User: An arginine on one of the target's helices sits between the two chains of the starting antibody, touched by both. What are these molecules?

Advisor: The target is a RelE/ParE family toxin of a type II toxin-antitoxin system, from the Terrabacteria group, and the binder is an antibody Fv. All structures and binding effects here are computed predictions, with no binder made or measured in a lab.

User: These are the sequences.

Target: MSAWRIKVSHEATSALRRLDRNTQERMKKAIDRLGLDPSPGPGKDIRPVHGVEGLLRLRVGDWRILFTLNKLDREVFILAVRPRGQAYRNT

Starting design: VH: EVQLQQSGAELVKPGASVKLSCKASGYTDTVYAMYWVKQRPGQGPEWIGEISMYDGETKFNEKFKSKATLTVDKSSSTAYIQLSSLTSEDSAVYYCSSDFGGYFDTGAFAYWGQGTTLTVSS VL: DVVMTQTPKFLLVSAGDRVTITCKASQSVRKYFAWYQQKPGQSPKLLIYYASNRHTGVPDRFTGSGYGTDFTFTISAVQAEDLAVYFCQQGYSNPWTFGGGTKLEIK

Structure prediction before any mutation:
Amino acid sequence: MSAWRIKVSHEATSALRRLDRNTQERMKKAIDRLGLDPSPGPGKDIRPVHGVEGLLRLRVGDWRILFTLNKLDREVFILAVRPRGQAYRNT
Amino acid sequence: EVQLQQSGAELVKPGASVKLSCKASGYTDTVYAMYWVKQRPGQGPEWIGEISMYDGETKFNEKFKSKATLTVDKSSSTAYIQLSSLTSEDSAVYYCSSDFGGYFDTGAFAYWGQGTTLTVSS
Amino acid sequence: DVVMTQTPKFLLVSAGDRVTITCKASQSVRKYFAWYQQKPGQSPKLLIYYASNRHTGVPDRFTGSGYGTDFTFTISAVQAEDLAVYFCQQGYSNPWTFGGGTKLEIK
């Protein structure tokens, strides 16, 4: 079974490249797992984002990976990598 | 395949400034960041800094922060380094380089331009 | 800055000899370590990244190993075209730094 193709936005790439090395390695492992099976399910840290159709969220420690799926192309598109909580509190 | 083509050799006087270019071609979507490297004869390379080909953000070796200015023209996939207040210590070959182009850098210089020789002479 | 101490500075060997070059980092750089070949008049060329991964197209006689502070690069049977200066490099900590180089000559 082929892994899903990972495509990463410029915003998410910039965020990932700015992380310290330990966090980068944790993110790499999480994204690799996402490429194997990006669907939500029991025991997974993947949830739909409330109110945004098609948007999913993967929890990695204090970080959230926001992504969408293109099932036709079997592609995971990572839109953003954001810290837990701070982006939501400034609205 | 990514290819990095650098501008030609420069002969300049002390106190002047010079701007060197590096154009990426081929599979340029793998060129996320452009690195700049200085190498004097008989010495190991020195990393000067990098610039994002996406948003122009820079990181510098602090040693070079006041000497070098990095810019990018995204439409032509061309990065530039401007070196100011030149002295004989700035005489070197200057390379541009890129990594593997993934969303995580490997910390390695995967692809290299051919180098631009800068000679600062009175 | 992470200081890279590369030894030896010079090797004169015969074709077919095994070459070993070592590099010690002044603090841990984990796996973020690379080796380069620079032939006379040419740009550096990446040989090994992540301490032990060969770059595409690099012959298997070139190997690297190590983790943390102590890294080793080996050419198992030197060929005439291997005449070059070899550099180690860490990519863990800003500024990324290179070793001083090892000049390899063939009798």
């Amino acid at each position: 079974m082929s892994a899903w193709r990972i495509k990463v936005s410029h915003e998410a790439t910039s965020a990932l490249r700015r992380l310290d090395r330990n966090t980068q390695e944790r993110m790499k492992k999480a994204i690799d797992r996402l490429g194997l099976d990006p669907s939500p399910g029991p025991g997974k840290d993947i949830r739909p984002v409330h109110g945004v159709e098609g948007l999913l969220r993967l929890r990695v420690g204090d970080w959230r990976i926001l992504f969408t799926l293109n099932k036709l192309d079997r592609e995971v598109f990572i839109l953003a990598v954001r810290p837990r909580g701070q982006a939501y509190r400034n609205t | 395949e990514v290819q990095l083509q650098q501008s030609g050799a420069e002969l300049v006087k002390p106190g002047a400034s010079v701007k060197l270019s590096c154009k990426a071609s081929g599979y340029t979507d793998t060129v996320y960041a452009m690195y700049w490297v200085k190498q004097r004869p008989g010495q190991g390379p020195e990393w000067i800094g990098e610039i994002s080909m996406y948003d122009g953000e820079t990181k510098f070796n602090e040693k070079f922060k006041s000497k070098a200015t990095l810019t990018v023209d995204k439409s032509s996939s061309t990065a530039y380094i401007q070196l100011s207040s030149l002295t004989s210590e700035d005489s070197a070959v200057y390379y541009c380089s890129s990594d593997f182009g993934g969303y995580f850098d490997t910390g390695a210089f995967a692809y290299w331009g051919q180098g631009t020789t800068l000679t600062v002479s009175s | 800055d992470v200081v890279m101490t590369q030894t030896p500075k010079f090797l004169l060997v015969s074709a077919g000899d095994r070459v070993t070059i070592t590099c010690k980092a002044s603090q841990s750089v984990r796996k973020y370590f690379a080796w380069y070949q620079q032939k006379p008049g040419q740009s550096p060329k990446l040989l090994i990244y992540y301490a032990s991964n060969r770059h595409t197209g690099v012959p298997d006689r070139f190997t690297g190993s190590g983790y943390g502070t102590d890294f080793t690069f080996t050419i198992s049977a030197v060929q005439a075209e291997d005449l070059a200066v070899y550099f180690c490099q860490q990519g863990y900590s800003n500024p990324w730094t290179f070793g001083g180089g090892t000049k390899l000559e063939i009798k």

How do they meet?

Advisor: Numbering runs sequentially along each chain; binder residues carry VH or VL, and unlabelled residues are the target's. The arginine is Arg21, which meets VH Asp105 and VL Tyr32, Gly91 and Tyr92. Arg17 forms a salt bridge with VH Asp99, as Arg18 does with VH Asp55. In CDR-H3, VH Tyr103 and Phe104 rest on a patch that includes Leu16 and Ile31.

User: Taking each mutant against the best design so far, what does VH T106S do?

Advisor: Predicted affinity is about unchanged, so the starting design stays. This CDR-H3 residue only grazes Arg21 as either threonine or serine, which suggests that the methyl group contributes little.

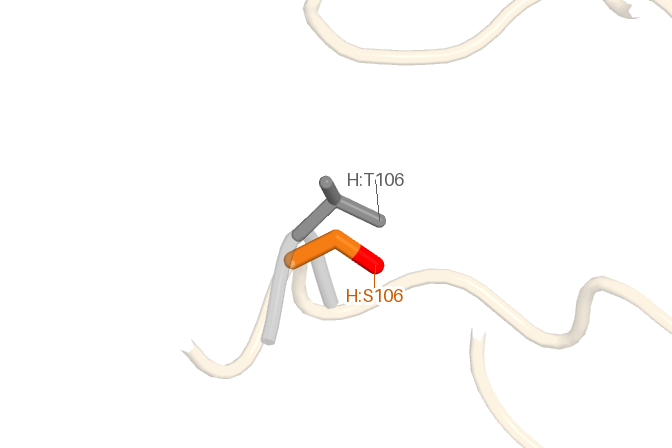
VH T106S, with no target residue near enough to draw; close-ups show old side chains in gray, new ones in orange and target residues in blue. Here and below, any dashes link polar atoms that lie close in one sampled model; the description keeps to bonds found in a majority of the models.

User: What about VL R30W with VL Y32H, both in CDR-L1?

Advisor: Computed binding goes down. VL Arg30 has a hydrogen bond to Asn22 and a salt bridge to Glu25, whereas tryptophan finds no steady partner. VL His32 keeps the tyrosine's packing on Arg21 and hydrogen bond to Glu25. The lost contacts may be the cost, but neither swap is isolated.

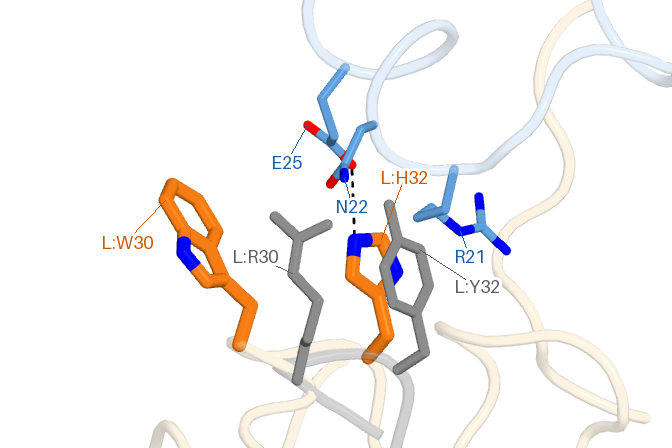
VL R30W and VL Y32H with Arg21, Asn22 and Glu25.

User: And VL Y32F alone?

Advisor: Predicted affinity rises, making this the best design so far. Removing the hydroxyl ends the hydrogen bond to Glu25, but the ring now lies against both Glu25 and Arg21. CDR-H3 gains contacts with Arg17 and Glu25 while shedding some with Thr13, Leu16 and Met27. The ring's packing seems to matter more than its hydroxyl.

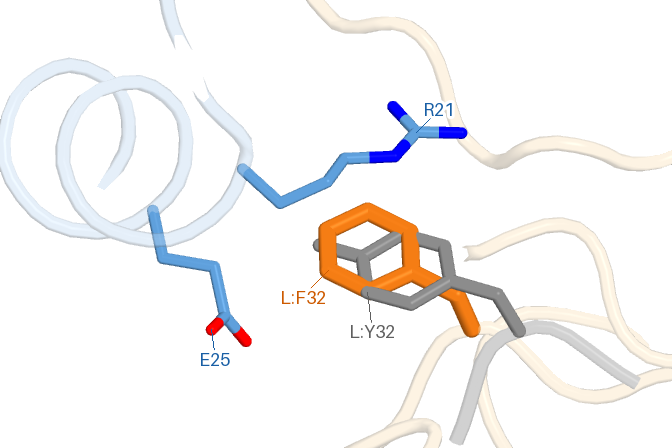
VL Y32F with Arg21 and Glu25.

User: How does VH Y32G with VL Y50L fare?

Advisor: The modelled interface deteriorates. VH Tyr32, in CDR-H1, covers Thr13, Ser14 and Arg17, and VL Tyr50, in CDR-L2, hydrogen-bonds to Glu25. Neither replacement holds a steady contact. A new salt bridge from VL Lys31 to Glu25 apparently fails to compensate.

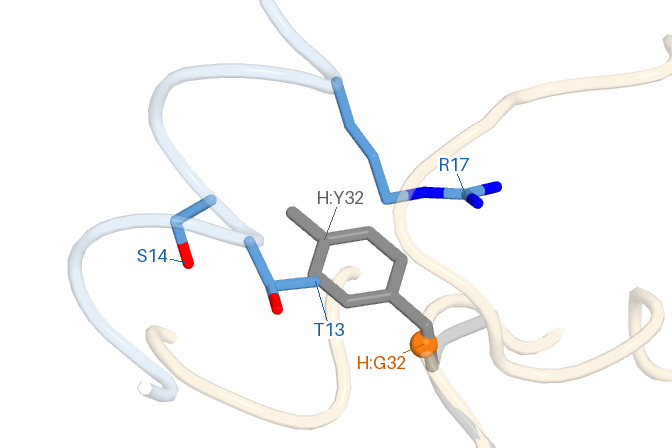
VH Y32G with Thr13, Ser14 and Arg17.

User: What happens with VH G102Q?

Advisor: It is predicted to impair binding. The backbone hydrogen bond to Arg17 survives, but the glutamine adds no contact of its own. Among other shifts, VH Tyr103 leaves Ile31 and VH Phe104 leaves Glu25. A side chain here may disturb a loop shape that glycine permits.

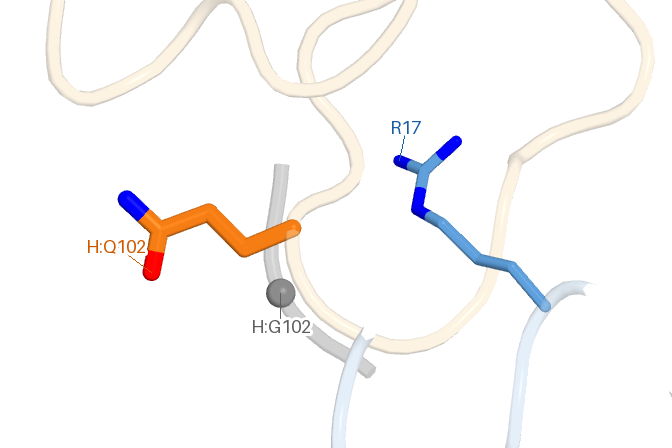
VH G102Q with Arg17.

User: And VL G91D, in CDR-L3?

Advisor: This mutant is inferior by the score. The aspartate keeps the backbone hydrogen bond to Arg21 and adds a salt bridge to it. However, CDR-H3 loses contacts with Arg17, Glu25 and Ile31. Fitting a charged side chain here may cost more than the charge pairing returns.

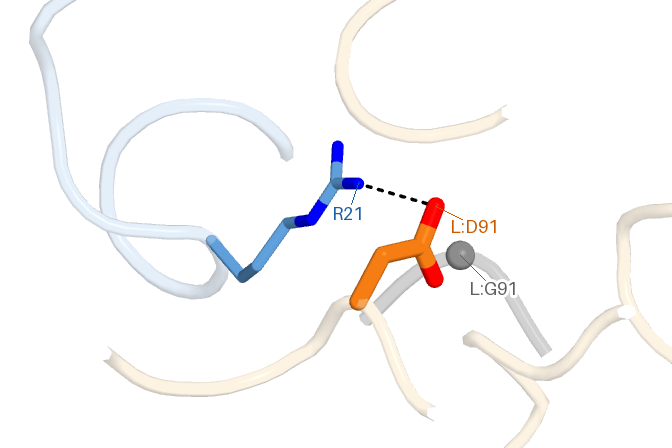
VL G91D with Arg21.

User: What of VH F104Y together with VL Y92E?

Advisor: Predicted affinity falls steeply. Beforehand, VH Phe104 lies on Gln24, Glu25 and Lys28, and VL Tyr92 on Arg21. The mutant cannot be placed reliably on the target, so there are no new contacts to interpret and neither swap can be singled out.

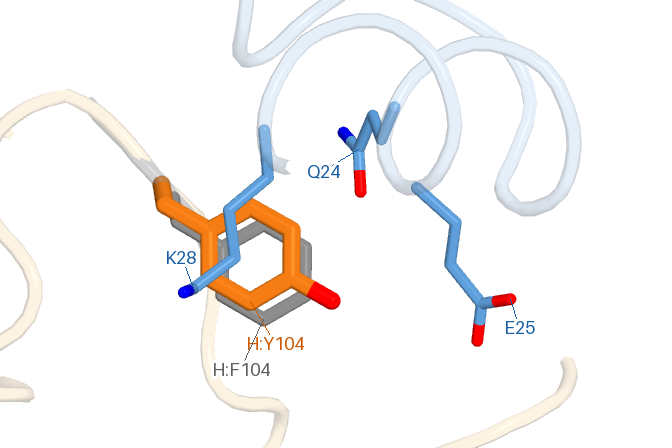
VH F104Y with Gln24, Glu25 and Lys28.

User: What does VL F32I do?

Advisor: Computed binding goes down sharply. Phenylalanine packs against Arg21 and Glu25, while isoleucine only brushes Arg21, and CDR-H3 contacts with Arg17 and Glu25 disappear too. Hydrophobicity alone seems insufficient: a flat aromatic ring can lie along an arginine in a way that a short, branched side chain cannot.

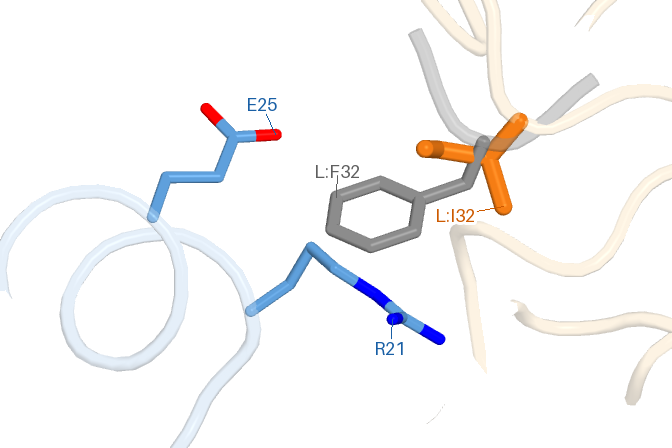
VL F32I with Arg21 and Glu25.

User: And VH G102D with VH F104M?

Advisor: The modelled interface deteriorates badly. VH Asp102 retains the backbone bond to Arg17 without forming a salt bridge. VH Met104 keeps Gln24 and Lys28 but trades Glu25 for Leu16 and Met27. Other CDR-H3 contacts with Arg17 vanish. Replacing this glycine is unfavorable with glutamine too, though the methionine may share the blame.

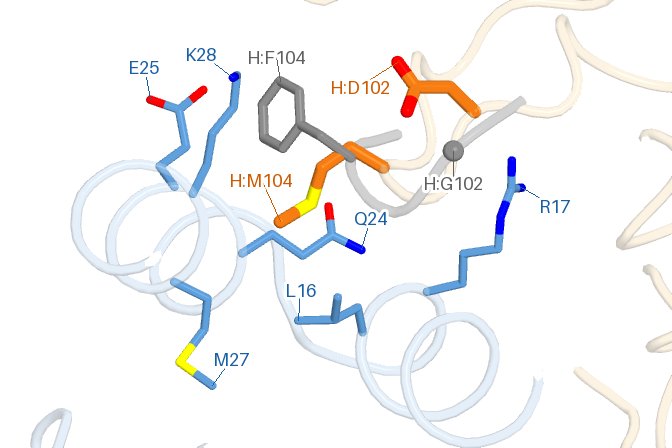
VH G102D and VH F104M with Leu16, Arg17, Gln24, Glu25, Met27 and Lys28.

User: How about VH E57Y with VH D105N?

Advisor: The pair is predicted to improve binding, and both swaps carry forward. In CDR-H2, VH Glu57 hardly reaches Arg18, whereas tyrosine packs against it. VH Asn105 gives up the aspartate's salt bridges to Arg17 and Arg21 but keeps the packing on Arg17 and the backbone bond to Arg21. New contacts also form at Ser14. Covering an arginine may be worth more here than pairing charges, although the credit cannot be divided.

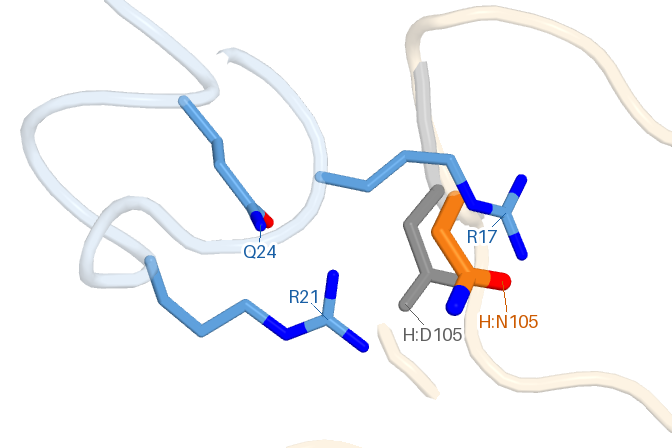
VH D105N with Arg17, Arg21 and Gln24.

User: What comes of VH Y54T with VL R30T?

Advisor: The mutant is far inferior by the score. VH Tyr54, in CDR-H2, spreads over His10, Glu11 and Ser14, while threonine offers just a hydrogen bond to Ser14. VL Thr30 loses the arginine's links to Asn22 and Glu25. Both ends of the site give up contacts, and either loss could matter.

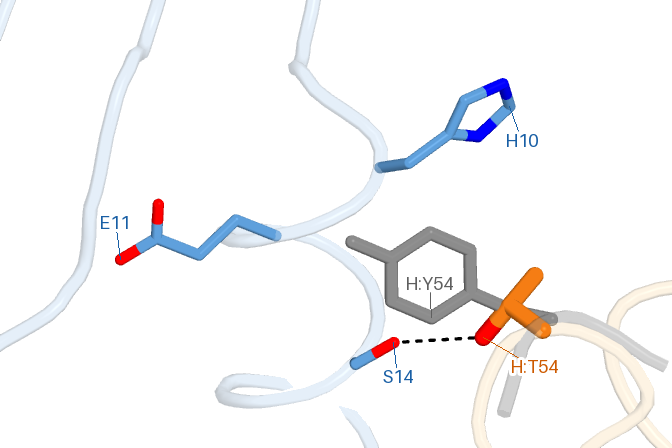
VH Y54T with His10, Glu11 and Ser14.

User: And VH Y32F with VL R30S?

Advisor: Computed binding goes up, and this becomes the best design so far. VH Phe32 only skims Arg17, losing the tyrosine's packing on Thr13 and Ser14 and its hydrogen bond to Ser14. VL Ser30 replaces the arginine's contacts with a hydrogen bond to Glu25. These contacts do not explain the gain, but they suggest that the arginine's salt bridge is dispensable.

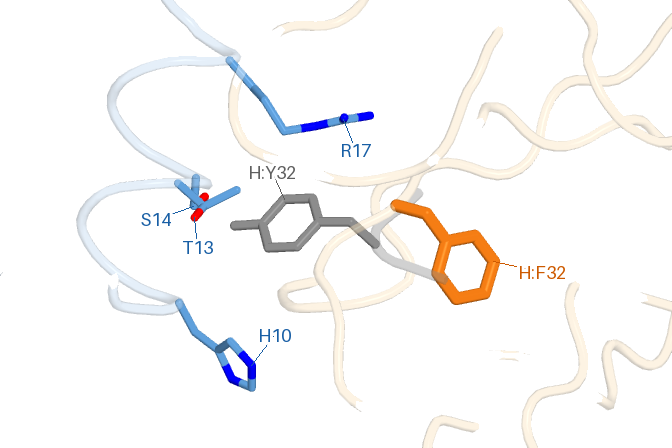
VH Y32F with His10, Thr13, Ser14 and Arg17.

User: What does VH D99Y with VL Y92H do?

Advisor: Predicted affinity falls a long way. VH Asp99, in CDR-H3, forms a salt bridge with Arg17, and tyrosine there makes no lasting contact. VL His92 still packs on Arg21 but lacks the tyrosine's hydrogen bond to Asn22. Depriving Arg17 of its acidic partner is a plausible cause, though the swaps are not separated.

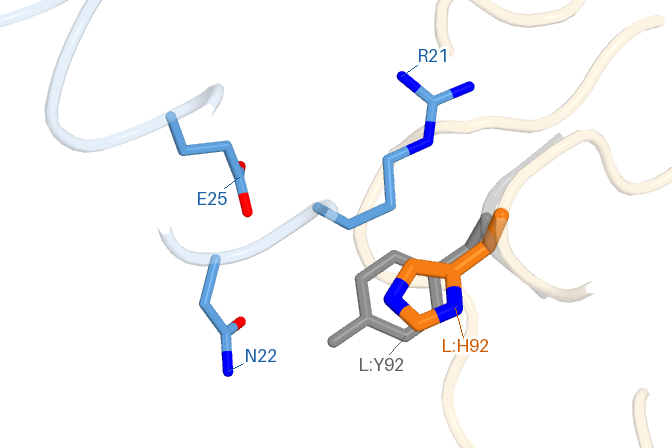
VL Y92H with Arg21, Asn22 and Glu25.

User: What about VH Y54K with VL S30I?

Advisor: These swaps are predicted to impair binding severely. They remove the VH ring that covers His10, Glu11 and Ser14 and hydrogen-bonds to Glu11, along with the VL hydroxyl that bonds to Glu25. No trustworthy arrangement of the complex emerges, so the cause remains open.

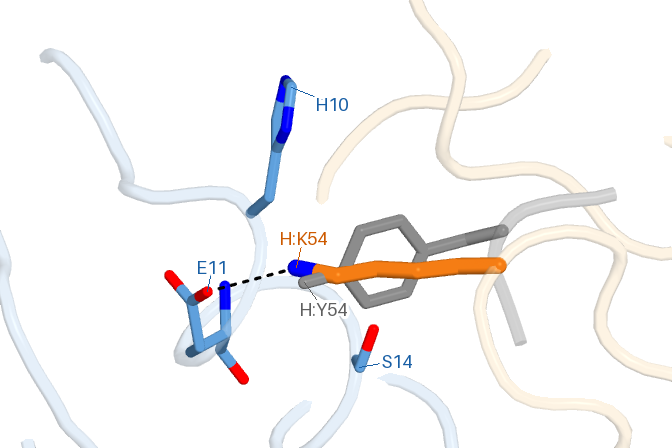
VH Y54K with His10, Glu11 and Ser14.

User: And VH G101S with VH G107M?

Advisor: Computed binding goes down substantially. These CDR-H3 glycines lightly touch Arg17 and Arg21, respectively. VH Ser101 has no steady contact, and although VH Met107 packs on Arg21, VL Ser30 loses its bond to Glu25. The loop may need the flexibility or small size of one or both glycines.

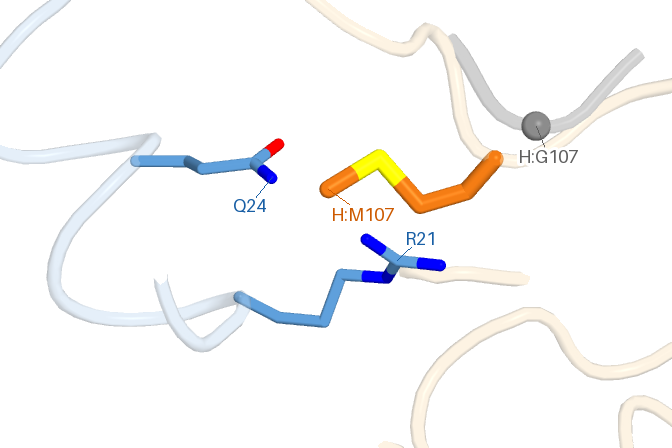
VH G107M with Arg21 and Gln24.

User: How does VH Y57D compare?

Advisor: It is inferior by the score. Tyrosine packs on Arg18, while aspartate scarcely reaches it, much like the original glutamate. This isolated swap supports the idea that the position benefits from a large ring more than from a negative charge.

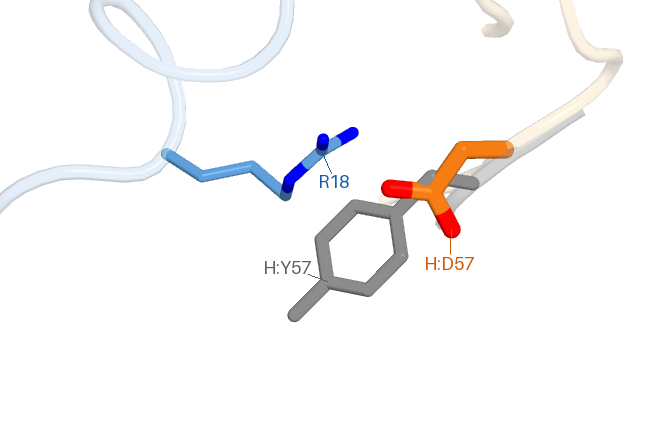
VH Y57D with Arg18.

User: What happens with VH V31I and VH N105F?

Advisor: The modelled interface deteriorates greatly. In CDR-H1, VH Val31 packs on His10 and Thr13, but isoleucine keeps neither contact. VH Phe105 retains the asparagine's contacts and adds packing on Arg21. Meanwhile VH Gly102 loses its bond to Arg17, and VH Tyr103 shifts from Thr13 toward Ile6, Lys28 and Asp32. Extra bulk at either position may be displacing the loops.

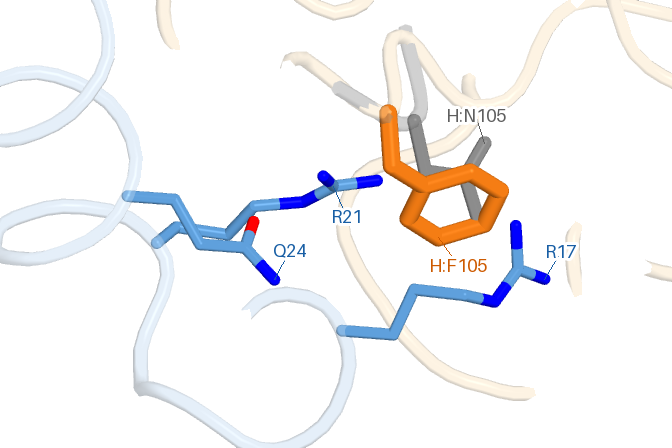
VH N105F with Arg17, Arg21 and Gln24.

User: And VH G107P?

Advisor: Predicted affinity falls. Proline packs on Arg21, which glycine only grazes, but VH Asn105 loses its backbone bond to that arginine, and VH Lys59 ends up near it, like charge against like. As with methionine, added packing brings no net gain, perhaps because it unsettles the surrounding contacts.

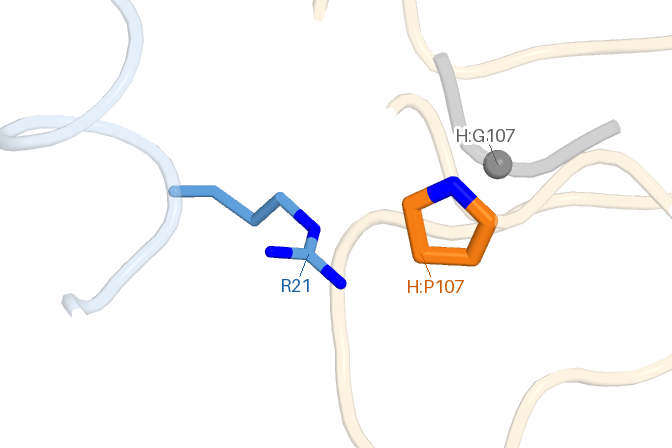
VH G107P with Arg21.

User: Which design is best overall?

Advisor: The one with VH Y32F, E57Y and D105N plus VL R30S and Y32F. It is far superior to the start by the score, and its interface is predicted with confidence.

Final design: VH: EVQLQQSGAELVKPGASVKLSCKASGYTDTVFAMYWVKQRPGQGPEWIGEISMYDGYTKFNEKFKSKATLTVDKSSSTAYIQLSSLTSEDSAVYYCSSDFGGYFNTGAFAYWGQGTTLTVSS VL: DVVMTQTPKFLLVSAGDRVTITCKASQSVSKFFAWYQQKPGQSPKLLIYYASNRHTGVPDRFTGSGYGTDFTFTISAVQAEDLAVYFCQQGYSNPWTFGGGTKLEIK

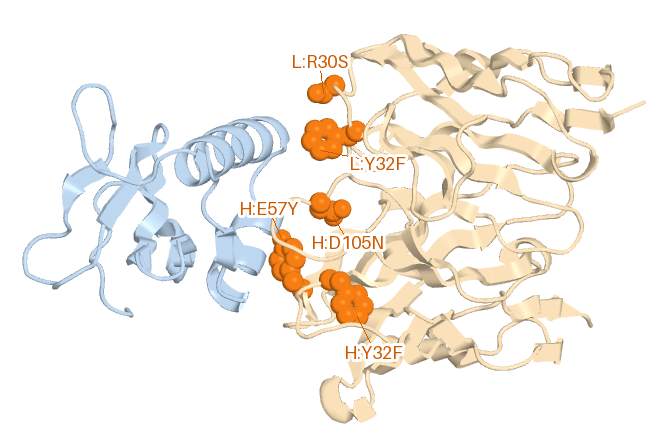
The whole final complex, with the target in pale blue, the binder in pale orange and side chains that differ from the start as orange spheres.

User: What does this target want from a binder?

Advisor: The predictions favor aromatic rings against its helical face. The clearest cases are phenylalanine at VL 32, on Arg21 and Glu25, and tyrosine at VH 57, on Arg18. The best design also keeps VH Tyr54 over His10, Glu11 and Ser14, VH Phe104 on Gln24 and Lys28, and VL Tyr92 on Arg21, though these are changed only in paired swaps. VH Tyr103, never varied, covers Val8, Thr13, Leu16 and Ile31.

Around the rings, the favored design has VH Asp99 paired with Arg17, VH Asp55 paired with Arg18, a neutral asparagine at VH 105 and a small hydrogen-bonding serine at VL 30. Glycine is preferred at VH 102 and VL 91, whose backbones bond to Arg17 and Arg21, and at VH 107.

The predictions argue against adding bulk at those glycines, replacing the ring at VL 32 with a branched side chain, or adding an acid simply because an arginine is nearby.